Side-chain replacements in a minibinder against the mRNA interferase RelE/StbE

Target, RelE/StbE from Bacillales: MKTLEDLQKIIIEKYGVELKFTEEVKKDLKAVNKGKRQSILLEILRRAKNGPLFKPDGVAESLHGSLTGFAKIKSKSLNVRIIYRPVNDVPIRMEIIAIGPRDKRKAYKLAMERLDRFFAEMDD

Starting binder, 92 residues: SEERERRKKELRAKYARKAHDLQTKFIKSGNEMVLPMKFVKAFLHGKISVDELMEKLEKAFGGNPEYQKHKDELRKLFEEFEREKKERFGND

This is the structural model for those sequences.
Amino acid sequence: MKTLEDLQKIIIEKYGVELKFTEEVKKDLKAVNKGKRQSILLEILRRAKNGPLFKPDGVAESLHGSLTGFAKIKSKSLNVRIIYRPVNDVPIRMEIIAIGPRDKRKAYKLAMERLDRFFAEMDD
Amino acid sequence: SEERERRKKELRAKYARKAHDLQTKFIKSGNEMVLPMKFVKAFLHGKISVDELMEKLEKAFGGNPEYQKHKDELRKLFEEFEREKKERFGND
């Protein structure tokens, strides 16, 4: 997706962050209208700017349970939760696993269902 | 070949998931103990040894009692990866 590729270039150039998506997340983004997609991408950009790593190195806090090591970006106005794994490497990585509804249970369930494919695609 | 590399990638993903699942035991007490995926990835790709990985984990978490309870289980998991990799793909 050329829009995603442009964001990835901007984020790494300006903030030293490599932004990665699974195929399932690319489908999440295609399922929303263009305006909402652009706003979601801007939320991701803002987290990269503010520091995507866990505190104190960035602004994120780890989720719990089966999503330990993942973080969230929550937007009331967009009615979404974006779930990602921050990796403190060079470059820093933001690995998106799910973009789901703001409902906490639904977004986390979506991320948990995707764990196997996430690890396969990120090639840990 | 493409098939061999795919199978290696699948093995890495299997053990990355197993390590992820094991770390959740460390967090049940509310402590901030997230496995450093930079080093786990380096190990799974053969860039560092199991001894080097465990040394880095000890530096990060050695003072955490939950880590101390589970560190042998972590080491066994990483050694299982090395054994399975050798069995499937031989020595490099």
């Amino acid at each position: 997706m050329k829009t995603l590729e442009d964001l990835q270039k901007i984020i790494i150039e300006k903030y030293g962050v490599e932004l990665k998506f699974t195929e399932e997340v690319k489908k999440d983004l295609k399922a929303v209208n263009k305006g909402k997609r652009q706003s979601i991408l801007l939320e991701i950009l803002r987290r990269a700017k503010n520091g995507p790593l866990f505190k104190p190195d960035g602004v994120a806090e780890s989720l719990h349970g089966s999503l330990t090591g993942f973080a969230k970006i929550k937007s009331k106005s967009l009615n979404v939760r974006i779930i990602y794994r921050p990796v403190n490497d060079v470059p820093i990585r933001m690995e998106i696993i799910a973009i789901g509804p703001r409902d906490k249970r639904k977004a986390y369930k979506l991320a948990m269902e995707r764990l196997d494919r996430f690890f396969a695609e990120m090639d840990d | 070949s493409e098939e061999r590399e795919r199978r290696k990638k699948e093995l890495r993903a299997k053990y990355a998931r197993k390590a992820h699942d094991l770390q959740t035991k460390f967090i049940k007490s509310g402590n901030e103990m997230v496995l450093p995926m930079k080093f786990v990835k380096a190990f799974l790709h053969g860039k560092i040894s199991v001894d080097e990985l465990m040394e880095k984990l000890e530096k990060a978490f050695g003072g955490n009692p939950e880590y101390q309870k589970h560190k042998d289980e972590l080491r066994k998991l990483f050694e299982e990866f090395e054994r399975e990799k050798k069995e499937r793909f031989g020595n490099d």

The site spans the target's C-terminal helix (L115, D116, F119, A120), its acidic tail (D123, D124), strand residues R85, V87 and R93, and loops carrying F54, G65 to F70, N88 and D89. The binder faces it mainly with its first two helices. All structures, and all judgments of whether binding rises, falls or holds, come from computation rather than measurement. Each mutant is made from and compared with the running best, initially the starting binder.

1. Within the binder, A16W + H20Y is predicted to decrease affinity greatly. Both original residues lie on helix 1 against target F119, and H20 also hydrogen-bonds to the backbone of target S66. The mutant cannot be placed reliably, perhaps because two enlarged rings crowd the same surface.

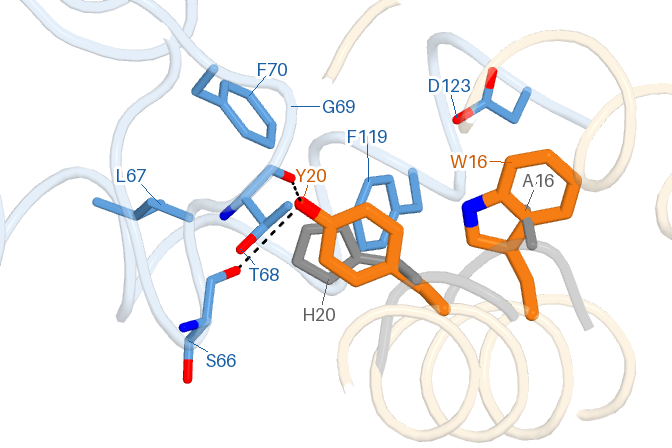
H20Y and A16W near target S66, F70 and F119, with old side chains gray, new ones orange and target residues blue. Only one of the repeated predictions is pictured each time, with dashes for its possible hydrogen bonds; the description keeps to bonds found in a majority of the models.

2. With K9Q + R17E + K41A + L44F, the modelled complex seems far more loosely bound, and its arrangement is uncertain. Binder R17 forms a salt bridge with target D116, so glutamate there would set acid against acid. Removing two lysines may also suit the acidic tail poorly.

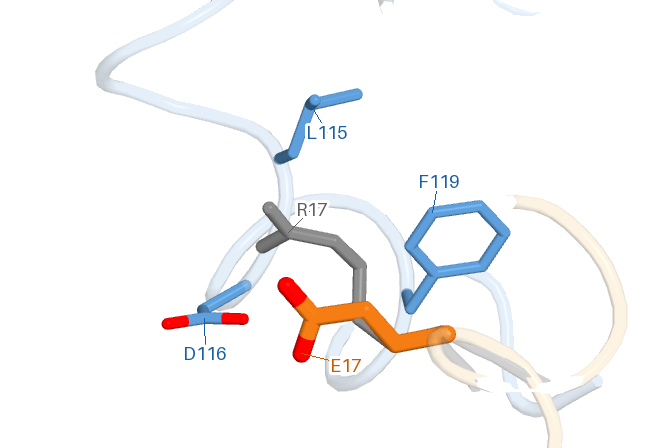
R17E near target L115, D116 and F119, with the mutant laid onto the earlier pose.

3. There is reason to expect that L44F + H45Y makes binding much weaker. On helix 2, F44 loses the leucine's contact with target D124, while Y45 still hydrogen-bonds to target D123. Binder Q23 also lets go of target T68, so the disturbance appears to reach beyond the tail.

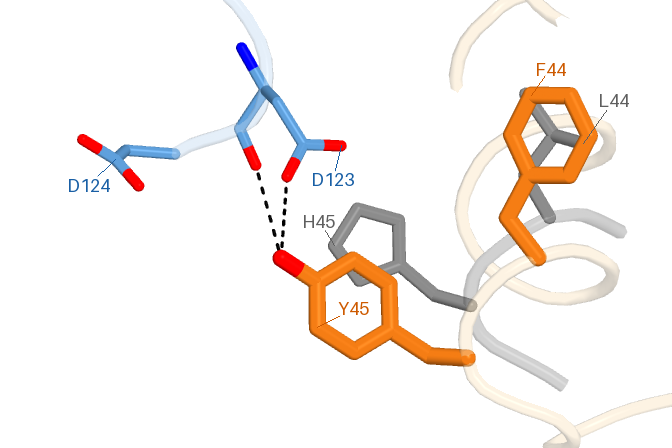
H45Y and L44F beside target D123 and D124.

4. The likely effect of A16M + V34I is stronger binding in the model. M16 stays against target F119, and I34 keeps the valine's partners, target F54 and G69. Somewhat larger nonpolar side chains may fill these spaces better, though neither replacement is tested alone. Binder K41 gains a salt bridge to target D124, and H45 loses its bond to the backbone of target D123. This mutant becomes the running best.

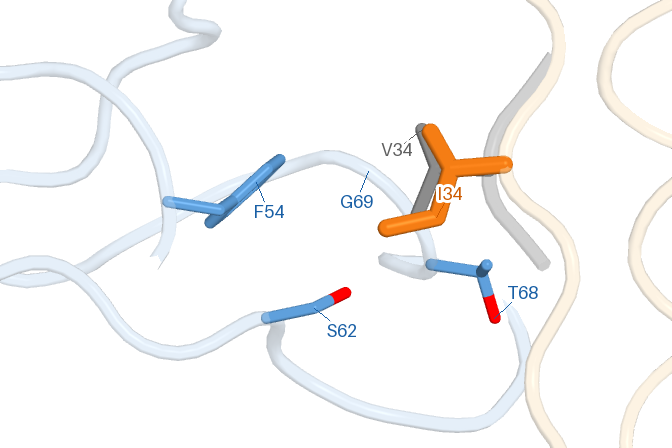
V34I near target F54, S62, T68 and G69.

5. The E32P + I34A + K38R + K41Y change greatly decreases predicted affinity. P32 reaches target F54 and R38 pairs with target D89, but A34 makes no lasting contact, and Y41 cannot reproduce the lysine's salt bridges to target E95 and D124. The binder shifts, and these losses apparently outweigh the gains.

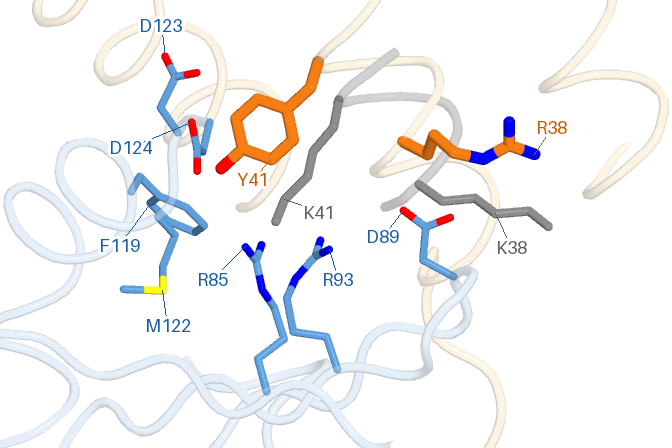
K41Y and K38R among target R85, D89, R93, D123 and D124.

6. With K9E + Q23F + I27A + K41V, the predicted complex seems much looser and has no dependable geometry. E9 would put a negative charge beside target D123, F23 cannot make the glutamine's hydrogen bond to target T68, and V41 cannot form salt bridges. Any of these could contribute.

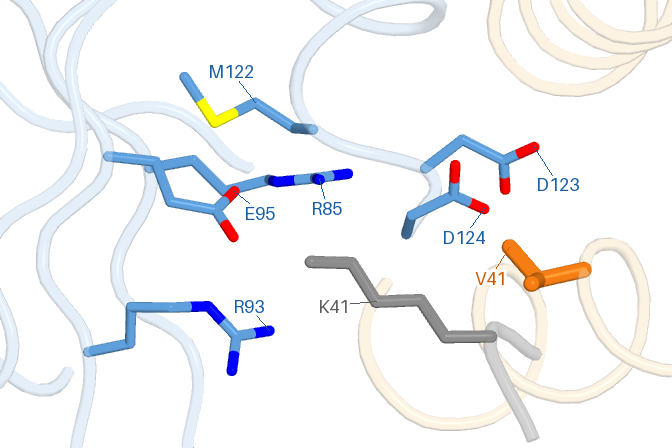
K41V near target R85, R93, E95 and D124.

7. K9H + I34L + M37V + K38Y is expected to make binding much weaker. The three helix 2 positions keep their partners, and H9 adds hydrogen bonds to target A120 and D123. Binder Q23 loses its bond to the backbone of target T68, but the contacts hardly explain so large a decline.

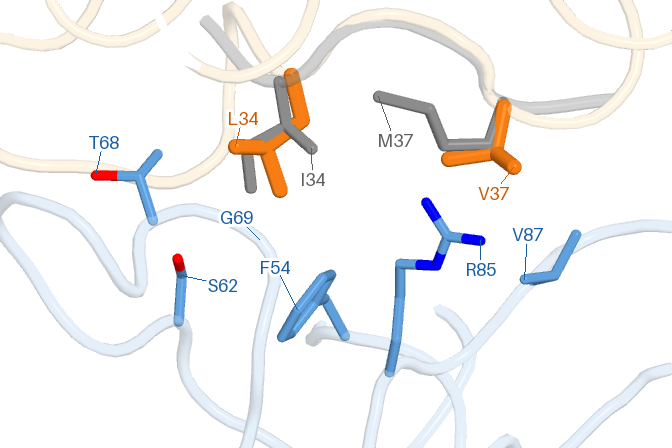
I34L and M37V near target F54, G69, R85 and V87.

8. The likely effect of I34T + K38S is much weaker computed binding. The smaller, polar T34 leaves target F54 and G69 and only grazes P86 and V87, while S38 no longer reaches target D89. The binder slides, moving its K9 and R12 from target D123 to D124. The shorter side chains plausibly leave helix 2 poorly seated.

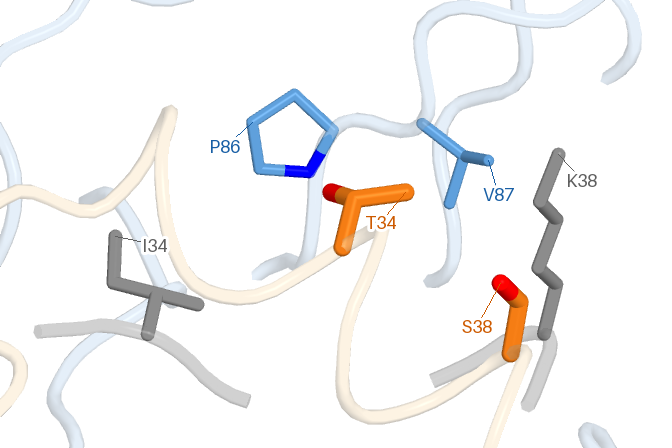
I34T and K38S near target P86 and V87, with the old binder laid onto the new pose.

9. Within the binder, K9L + R12Q + A13L + M37D is predicted to lower affinity sharply, and no reliable complex emerges. Two positive charges facing target D123 disappear, leucine enlarges a residue lying against target F119 and A120, and aspartate replaces a nonpolar contact with target V87. Their separate effects are unknown.

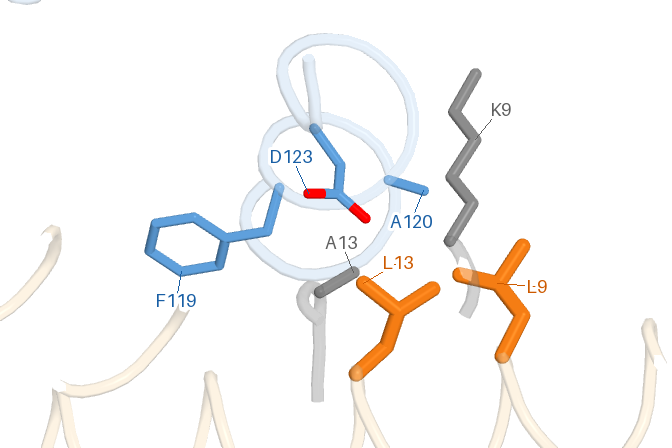
A13L and K9L near target F119, A120 and D123.

10. With A13F + R17L + K38F + K41Q, the complex seems far more loosely bound in the prediction, which yields no clear placement. Neutral residues at binder positions 17 and 41 cannot keep the salt bridges to target D116, E95 and D124, and F13 may crowd the target helix.

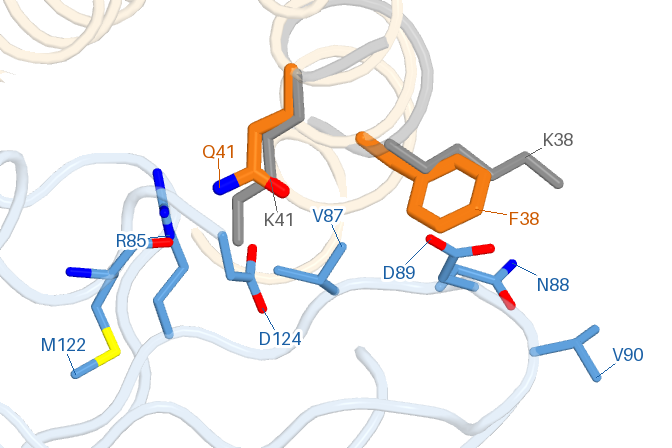
K41Q and K38F near target R85, D89 and D124, with the mutant laid onto the earlier pose.

11. There is reason to expect that I27Y + K38H makes binding neither stronger nor weaker. In the loop after helix 1, Y27 exchanges a marginal contact with target T68 for a hydrogen bond to target H64. H38 stays beside target D89 and bonds to the backbone of N88, while binder M37 loses target V87. The changes may offset one another, and neither replacement is carried forward.

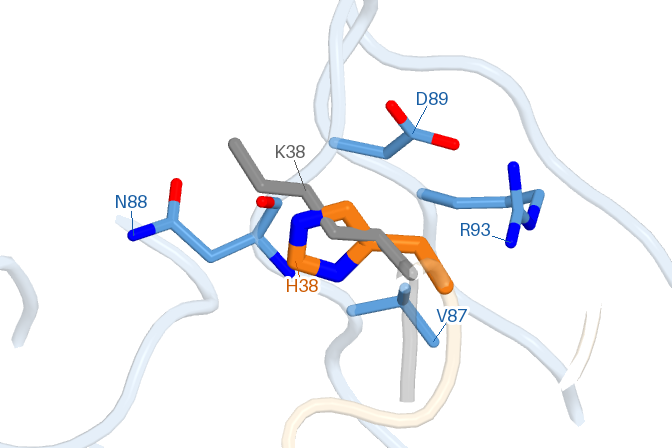
K38H near target V87, N88, D89 and R93.

12. The predicted effect of R12M + E32D is that binding gets much weaker. Binder position 32 has no lasting target contact before or after, which points to position 12. Methionine loses the arginine's salt bridge and only brushes target D123. Binder K9 and K41 also lose interactions with the tail, suggesting that R12 helps hold it in place.

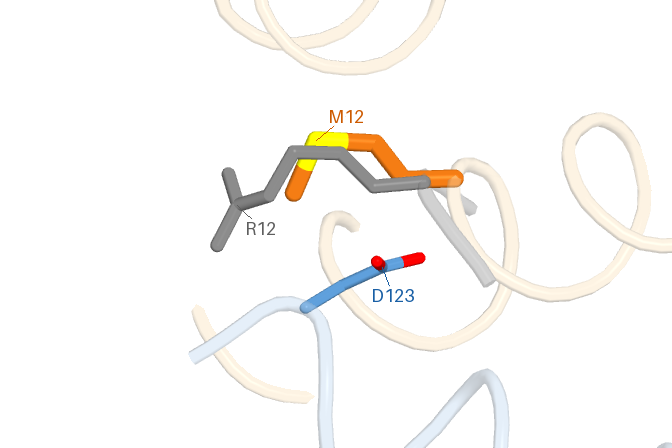
R12M beside target D123.

13. The R12T + R17Y + E32D + M37H change is predicted to decrease affinity greatly. Y17 still lies along the target helix, but the salt bridges from binder positions 12 and 17 to target D123 and D116 are gone. The binder shifts, and new interactions, including a hydrogen bond from H37 to target R85, apparently do not compensate.

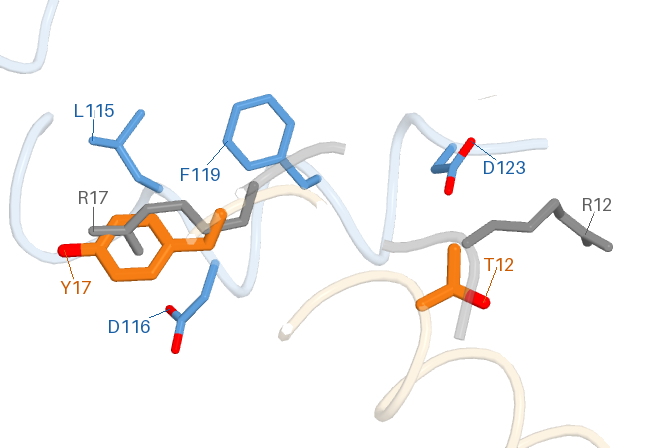
R17Y and R12T near target L115, D116, F119 and D123.

14. With K9M + R12H + M16F + M37F, the modelled complex seems much more loosely bound. Both phenylalanines keep the methionines' partners, and H12 hydrogen-bonds to target D123, but the salt bridge is lost and M9 scarcely reaches the tail. Reduced positive charge is a plausible cause, although the rigid rings may also fit less well.

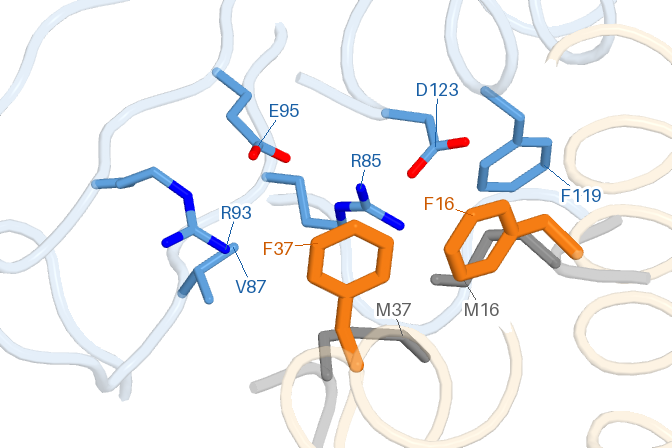
M37F and M16F near target R85, V87, F119 and D123.

15. Q23R + T24S is expected to make binding weaker. At the end of helix 1, R23 gives up the glutamine's hydrogen bond and contact with target T68, and S24, lacking threonine's methyl group, only skims target G65 and S66. The binder shifts, possibly because its hold on this loop loosens.

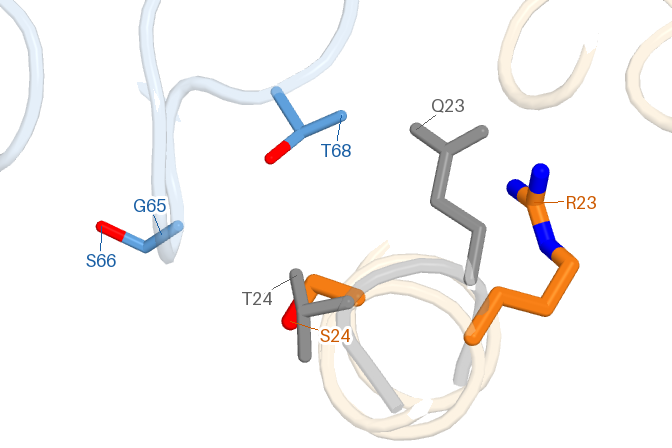
T24S and Q23R near target G65, S66 and T68.

16. The likely effect of M16A + Q23M + L35K + K76E is much weaker binding in the model. A16 still touches target F119, though with less surface to offer, and M23 loses target T68. Binder positions 35 and 76 make no lasting target contact. The binder moves, separating its H20 from target F70 and its M37 from target R85 and V87, which may account for the decline.

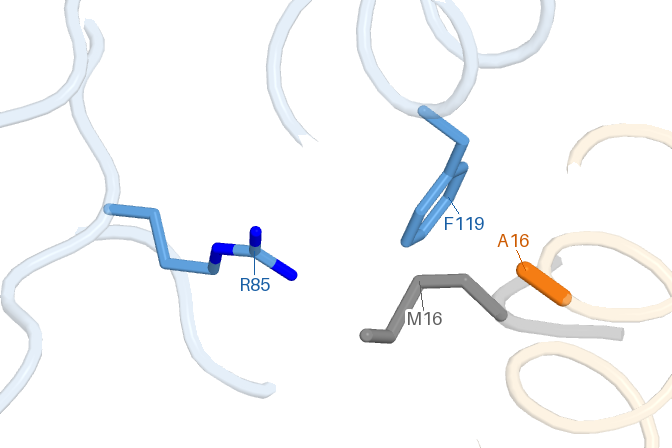
M16A near target R85 and F119.

17. Within the binder, A13I + I27L + E32N + H45K decreases predicted affinity. I13 touches target D116, A120 and D124 but loses F119, and K45 drops the histidine's hydrogen bond to target D123. L27 rests on target T68 and N32 grazes F54. Binder K38 gains a salt bridge while K41 loses one. Extra bulk at position 13 may disturb the fit against the target helix.

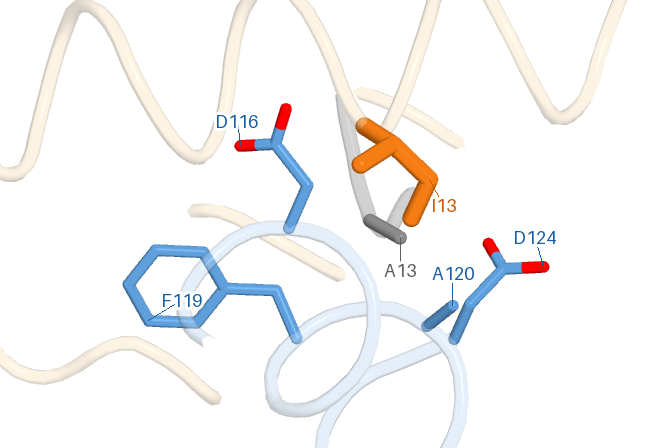
A13I near target D116, F119, A120 and D124.

18. With K9R + P36A + K47R + E82L, the predicted complex seems more tightly bound. Of these, only R9 contacts the target steadily, trading the lysine's contact with D123 for a salt bridge with D124. A36 may steady helix 2 by removing a proline, but no replacement is isolated. The binder shifts: its N31 bonds to the backbone of target K55 and its M33 meets target T68 and G69, while Q23 loses its hydrogen bond. Similar N31 and M33 contacts arise in mutants 13 and 16, so they alone do not explain the gain. This mutant becomes the running best.

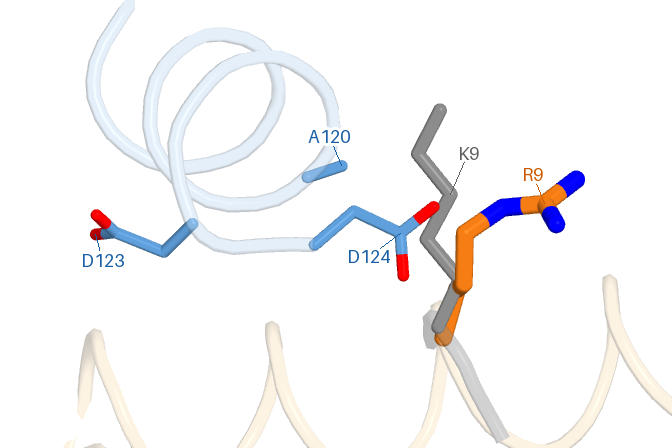
K9R near target A120, D123 and D124.

The best design overall carries K9R + A16M + V34I + P36A + K47R + E82L. It is predicted to bind far better than the starting binder, and its interface is modelled with confidence.

Final binder: SEERERRKRELRAKYMRKAHDLQTKFIKSGNEMILAMKFVKAFLHGRISVDELMEKLEKAFGGNPEYQKHKDELRKLFEEFLREKKERFGND

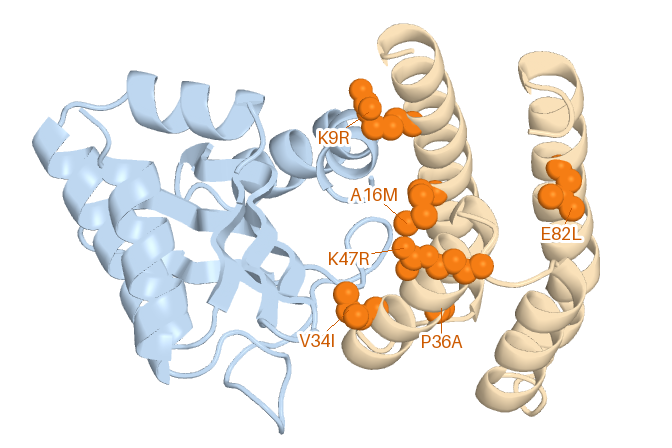
The final complex, with the target pale blue, the binder pale orange and side chains that differ from the start as orange spheres.

The predictions favor positive side chains facing the target's acids: binder R9 and R12 at D124, R17 at D116, and K38 at D89, where histidine is tolerated alongside I27Y. Binder K41 and H45 also line the tail, and every mutant replacing K41 fares much worse, despite the lysine's proximity to target R93.

Around target F119, they favor a small A13, flexible methionines at binder positions 16 and 37, and H20, which also bonds to the backbone of target S66. Binder T24, N31 and M33 hold the target loops, and position 34 suits nonpolar isoleucine, which ends up against target R85 and V87.

The changes to avoid are removing positive charge from binder positions 9, 12, 17 and 41, enlarging 13, putting aromatic rings at 16, and making 34 small or polar. Because every mutant combines replacements, these preferences are inferences about individual positions.